Mutating a minibinder against an Ancylostoma DRBM domain-containing protein

The binder covers a surface of the target formed by two helices, the neighbouring strands and a proline-rich loop. The target is a DRBM domain-containing protein from Ancylostoma, possibly just one domain of it, and the binder is a pair of helices, 64 residues in all. All structures and binding changes here are computed, and none is measured.

Target sequence: MEMLGSFEATSASKHPVSVVMELCAKRKWPLPTFLSHESGPPNAREFKCTAIVNGVEYKSNVVSRSKKDAKALACQIVLRSLGPVPRDPSLPVVI

Starting binder: SAEAIRLFYRIRRILSEMEQRVMREFAAESGAPSKEQVRLYERIDNIFDDMHDRLNRIAERALQ

Modelled complex:
Amino acid sequence: MEMLGSFEATSASKHPVSVVMELCAKRKWPLPTFLSHESGPPNAREFKCTAIVNGVEYKSNVVSRSKKDAKALACQIVLRSLGPVPRDPSLPVVI
Amino acid sequence: SAEAIRLFYRIRRILSEMEQRVMREFAAESGAPSKEQVRLYERIDNIFDDMHDRLNRIAERALQ
């Protein structure tokens, strides 16, 4: 009963990055830009990513173990901000 | 070794810089992207992400 499992990009065949790219195409926005930052020792690299979508920055404060995961987290924030949660202009750009 | 560590950092930096330049070519296209551009962007982005992940795992094992 501990499986909260299906929240992660529940379009089972689609990665959050793919969903954001499709959203940009539908809304006639430029393709997203991703700014990655890595830090830490070589055997414990940490990644963060900022997604820039339609001129708005979405930054995850959660450190990830891979660049791909960091990018996916940033895209999940984009989808949360634009999808089921109404777009609120007062929401801060995560930096 | 310190030399191997520096080499891995340089390789990752080169890869990240090349990725940024390639992805900016997609952003340089004016207007809304076509479906073909979106598919190409996604495939290339996935290739770069996979390369980053593989390099990082190699560094984790080789540099312990």

Each trial mutates the best design so far and is compared with it.

Trial 1. E19L+A32P weakens predicted affinity for the target. Beforehand, binder Glu19 in the first helix forms salt bridges with target Lys67 and Lys71, while Ala32 in the binder's loop rests against target Lys28. The variant yields no reliable pose, so its contacts are unknown. Leucine cannot pair with the lysines, though the proline could also be responsible.

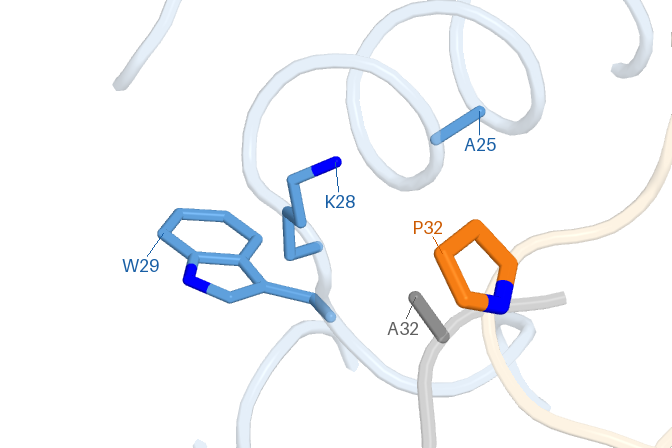
A32P beside target Ala25, Lys28 and Trp29, with the old side chain gray, the new one orange and the target's residues blue. Dashes in these pictures mark polar contacts in a single prediction; the text follows the consensus of the predictions, so the two can differ.

Trial 2. Judged against the best design so far, E60L confers essentially no change in predicted binding. Near the end of the binder's second helix, leucine lies against target Asn43 just as glutamate does. This contact apparently has no need of a negative charge.

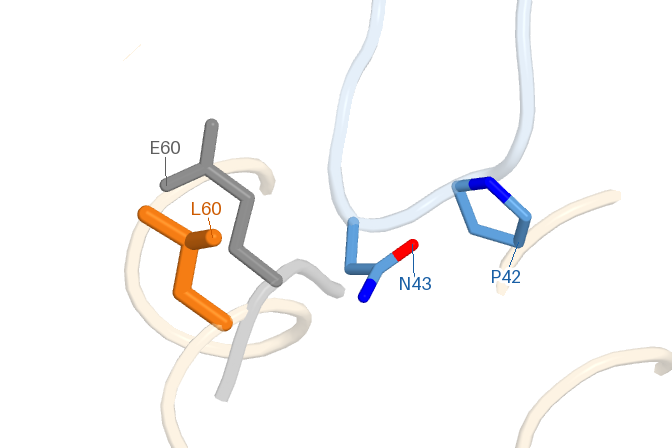
E60L with target Pro42 and Asn43.

Trial 3. The E42L+D53S variant is predicted to bind about equally well. Binder Leu42 gives up glutamate's hydrogen bond to target Ser18, but keeps touching Ser18 and Met21 and reaches Val17. Binder position 53 goes from grazing the target to no stable contact, and binder Tyr41 loses its hydrogen bond to the backbone of target Pro32. Added nonpolar contact may offset the lost bonds.

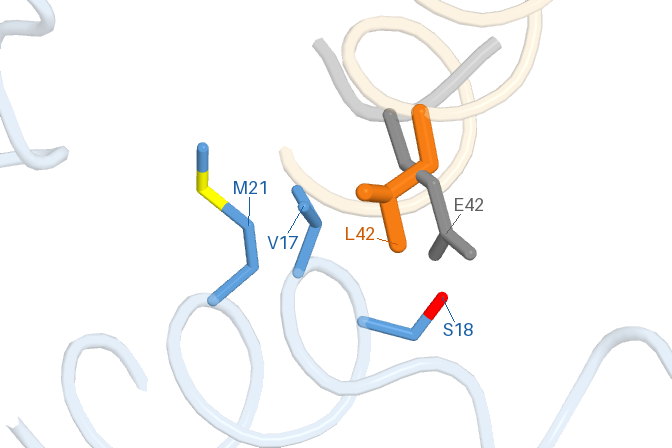
E42L with target Val17, Ser18 and Met21.

Trial 4. E42D+D45Y makes the binder bind worse in the model. Both positions in the second helix originally touch target Met21, with Glu42 also bonding to target Ser18 and Asp45 pairing with target Lys71. The variant cannot be placed with confidence. Tyrosine may be too bulky here, or aspartate too short, and the trial does not separate them.

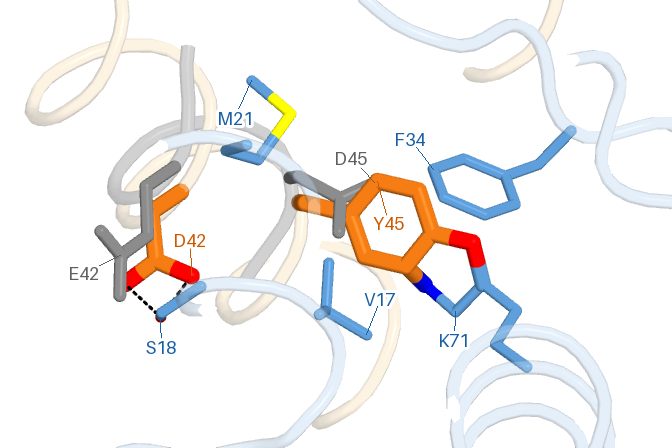
E42D+D45Y with target Val17, Ser18, Met21, Phe34 and Lys71.

Trial 5. With D53Y, computed binding comes out about equal to the best design so far. Binder Asp53 only brushes target Ser66 and Lys68, and the much larger tyrosine finds no lasting partner. The position seems to lie outside the working interface.

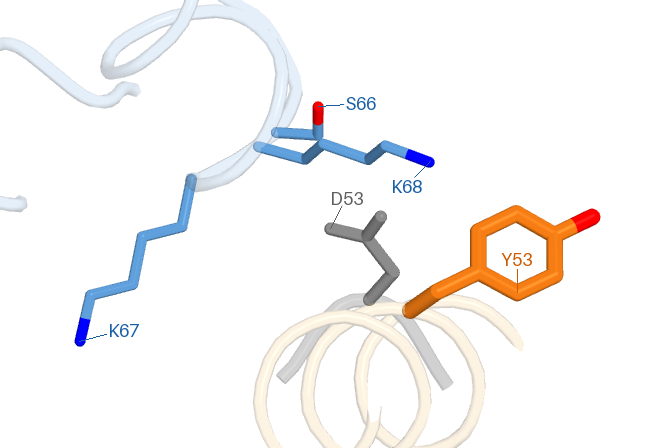
D53Y with target Ser66, Lys67 and Lys68.

Trial 6. Y41L+E60S lowers predicted affinity. Binder Tyr41 lies across target Met21 and Leu31 and bonds to the Pro32 backbone, while binder Glu60 touches target Asn43. No dependable pose emerges for the variant. Since position 60 tolerates leucine, losing the tyrosine's ring and hydroxyl is the likelier cause, although serine is not tested alone.

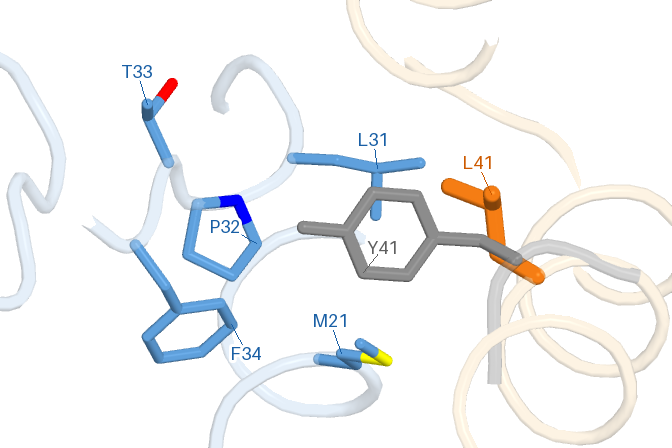
Y41L with target Met21, Leu31, Pro32, Thr33 and Phe34.

Trial 7. Against the best design so far, H52D confers greatly improved predicted binding. In the second helix, His52 touches and hydrogen-bonds to target Lys67. Asp52 loses that bond, stays against Lys67 and adds contact with target Phe47. Target Leu31 also swaps binder Phe26 for binder Val38. A small acid plausibly suits the lysine's positive surroundings, but no new salt bridge appears and target Glu38 puts a like charge nearby, so the contacts explain the gain only partly. H52D is carried forward.

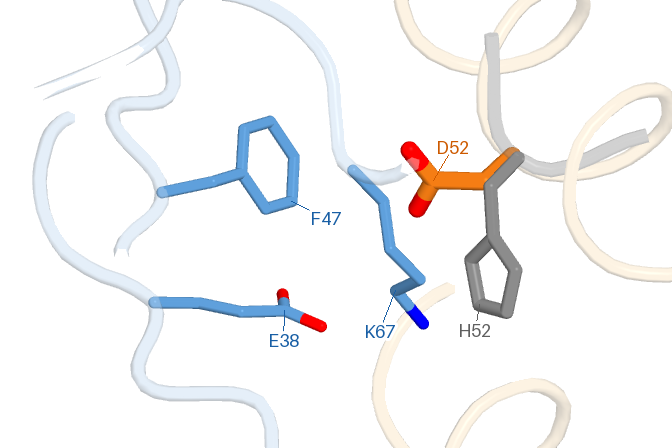
H52D with target Glu38, Phe47 and Lys67.

Trial 8. The R12Y variant is expected to bind worse. Arg12, in the binder's first helix, forms a salt bridge with target Glu38 and lies against target Arg45 despite their like charges. Tyrosine merely touches Glu38, and binder Asp52 loses contact with target Phe47. The salt bridge seems to be worth more than any relief from repulsion between the arginines.

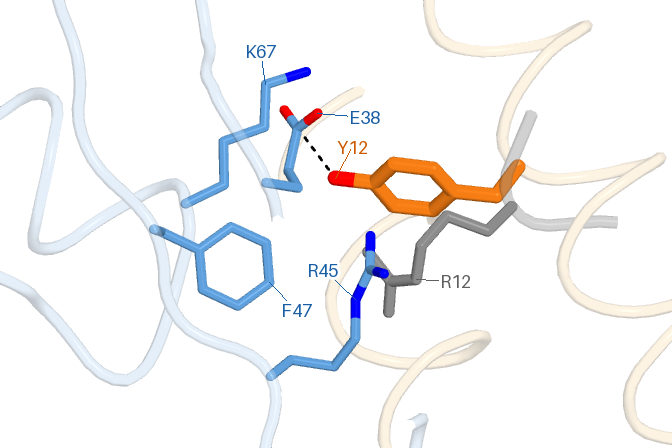
R12Y with target Glu38, Arg45, Phe47 and Lys67.

Trial 9. E19D+N46D makes the binder bind far worse in the model. Binder Glu19 bridges target Lys67 and Lys71, whereas the shorter aspartate reaches only Lys67. Binder position 46 goes from skimming target Lys68 to forming a salt bridge with it, yet binder Asp49 stops packing against Lys71. The loss around Lys71 may outweigh the new ion pair, which would mean that reach matters as well as charge, but neither mutation is isolated.

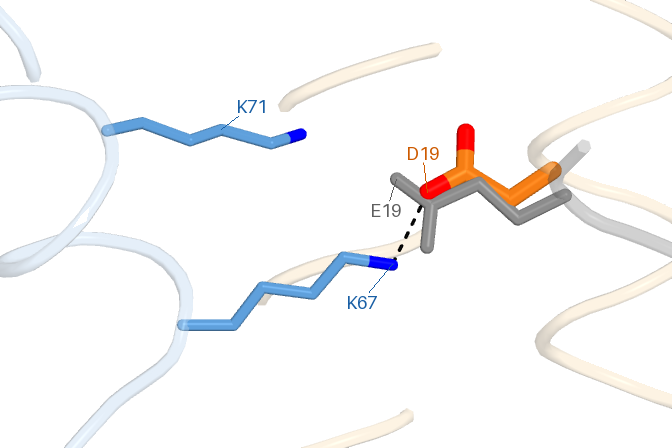
E19D with target Lys67 and Lys71.

Trial 10. With P33H+E42Q, predicted binding comes out weaker. Pro33 in the binder's loop sits on target Ala25 and Leu31, and histidine keeps only Leu31. Binder Gln42 stays on target Met21 but loses Ser18. Since the Ser18 hydrogen bond disappears without a net cost in trial 3, the proline's rigidity and fit may be the greater loss.

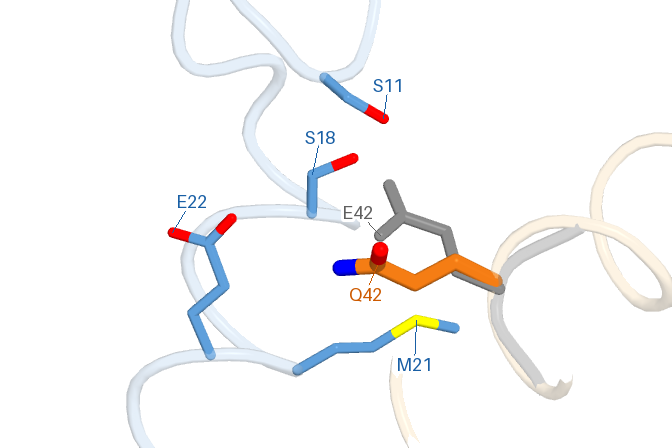
E42Q with target Ser11, Ser18, Met21 and Glu22, the old binder laid onto the new pose.

Trial 11. G31D leaves predicted affinity about as it is. Gly31 in the binder's loop only skims target Lys28, Trp29 and Pro30, and aspartate skims the last two. The added charge finds no partner.

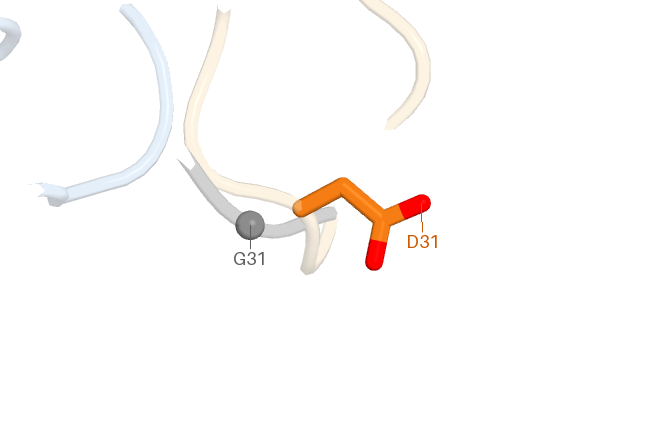
G31D, with no target residue close enough to be drawn.

Trial 12. Compared with the best design so far, F8Y+Y41W confers diminished predicted binding. Binder Phe8 rests on target Pro42, which tyrosine hardly reaches. Binder Trp41 keeps target Met21 and Leu31 and adds Val17 and Phe34, but loses Pro32 and the hydrogen bond to its backbone. The salt bridge from binder Glu19 to target Lys71 also goes. The larger ring may shift the helices, though either mutation could contribute.

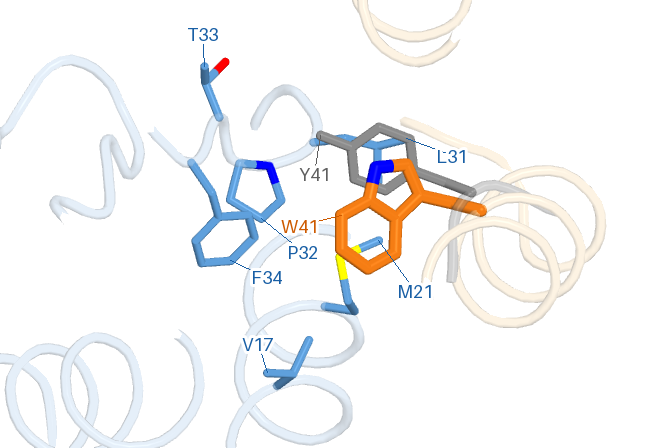
Y41W with target Val17, Met21, Leu31, Pro32, Thr33 and Phe34.

Trial 13. The I47M+E60R variant is predicted to bind better. Binder position 47 has no consistent target contact before or after, and binder Arg60 touches target Asn43 as glutamate does. Elsewhere, binder Arg12 gains target Phe47, and binder Phe26 replaces Val38 against target Leu31. The mutated residues' own contacts do not explain the gain, and neither can be credited alone. Both are carried forward.

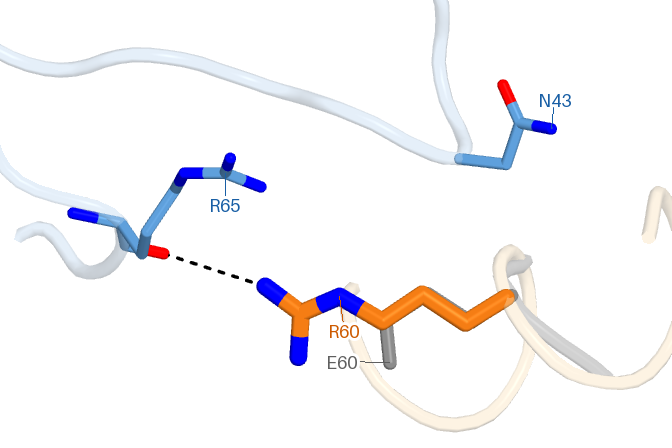
E60R with target Asn43 and Arg65.

Trial 14. R24T+D45N makes the binder bind better in the model. Binder Arg24 has no stable contact, and threonine just grazes target Thr33. Binder Asn45 stays on target Met21 and trades aspartate's salt bridge with Lys71 for a hydrogen bond. Binder Tyr9 gains contact with target Arg45, and binder Asp52 bonds to the target's Lys67 backbone. With binder Glu19 and Asp49 already pairing with Lys71, a neutral amide may relieve crowding of acids, though R24T could share the credit. Both are carried forward.

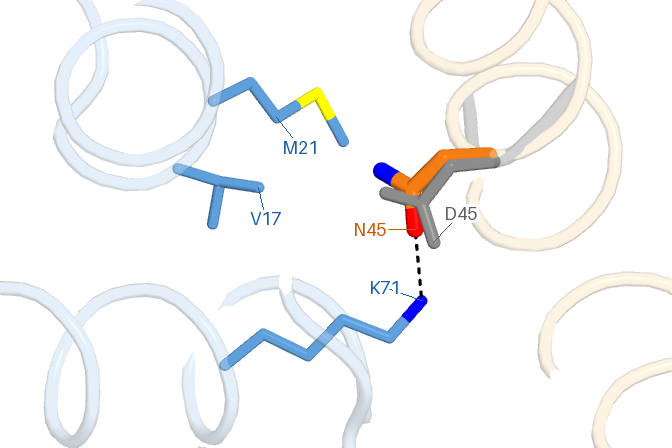
D45N with target Val17, Met21 and Lys71.

Trial 15. With G31P+E42A, computed binding comes out about equal to the best design so far. Binder Pro31, like glycine, only brushes the target loop around Trp29 and Pro30. Binder Ala42 loses the hydrogen bond to target Ser18 and most contact with Met21. This again suggests that the Ser18 bond is dispensable.

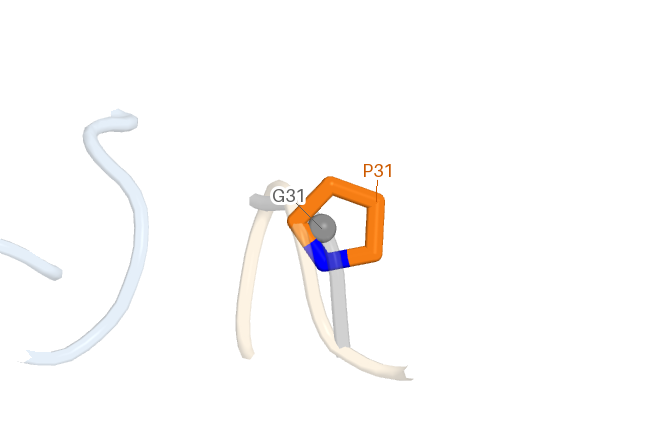
G31P, with no target residue close enough to be drawn.

Trial 16. F26M+S30Y leaves predicted affinity essentially unchanged. Late in the binder's first helix, Met26 loses phenylalanine's contact with target Leu31, and Tyr30 grazes Leu31 just as serine does. Binder Val38 moves from target Met21 onto Leu31, perhaps filling in for the missing ring.

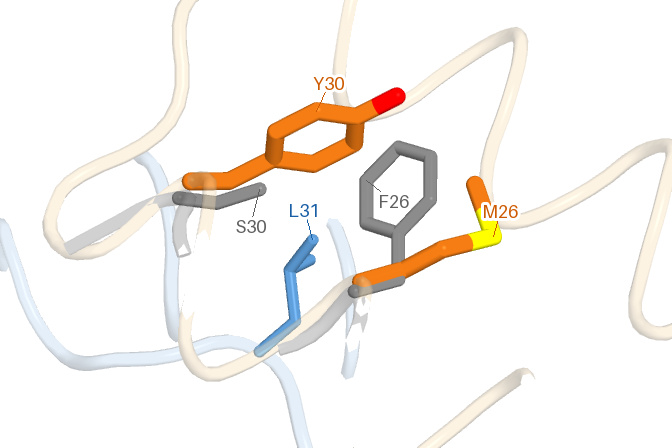
F26M+S30Y with target Leu31.

Trial 17. Relative to the best design so far, N45R+A59S confers greatly diminished predicted binding. Binder Asn45 touches target Met21 and bonds to Lys71, while arginine loses both and meets Val17 instead. Binder Ser59 stays on target Pro42, as alanine does. Binder Tyr9 and Pro33 lose target Arg45 and Ala25, respectively. A long, positive side chain beside Lys71 is the likelier cause, although it is not tested alone.

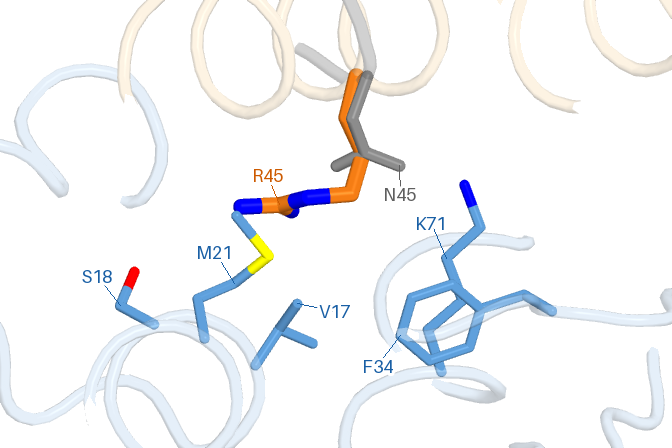
N45R with target Val17, Ser18, Met21, Phe34 and Lys71.

The best design overall comes from trial 14 and carries R24T+D45N+I47M+H52D+E60R. It is predicted to bind far better than the starting binder, with a confidently modelled interface.

Final binder: SAEAIRLFYRIRRILSEMEQRVMTEFAAESGAPSKEQVRLYERINNMFDDMDDRLNRIARRALQ

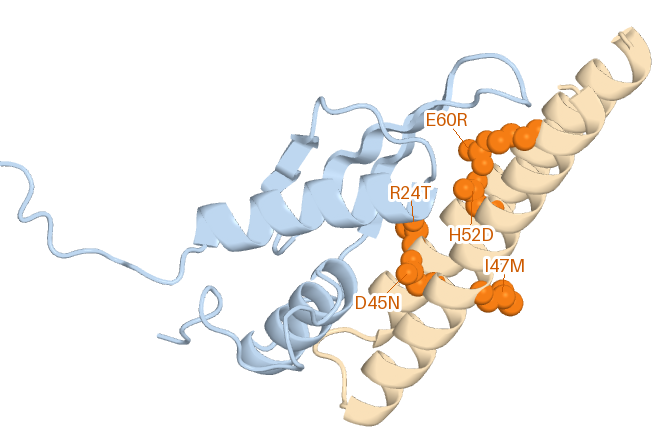
The whole final complex, with the target pale blue, the binder pale orange and the side chains that differ from the start as orange spheres.

Against this target, the predictions favor acids placed carefully around Lys67, Lys68 and Lys71. On the binder, that means a glutamate at 19 long enough to reach two lysines, the untested Asp49, and aspartate at 52, the only mutation that gives a large gain by itself. Binder position 45 appears to suit a small polar residue such as asparagine, and variants with tyrosine or arginine there fare worse. Binder Arg12 is favored opposite target Glu38.

The target's nonpolar patch of Met21, Ala25 and Leu31 is covered by binder Tyr41 and Pro33, helped by Phe26 or Val38. Target Pro42 is covered by binder Ile5, Phe8, Tyr9, Ala59 and Leu63. The predictions favor keeping Tyr41, Pro33 and Phe8, with the caveat that each is only ever replaced alongside another mutation.

Binder positions 26, 30, 31, 42 and 53 accept some substitutions with little predicted effect, and arginine at 60 is favored only as tested, together with Met47. The changes to avoid, on these predictions, are shortening or neutralizing binder Glu19, removing Arg12's charge, resizing Tyr41, and putting bulk or positive charge beside target Lys71.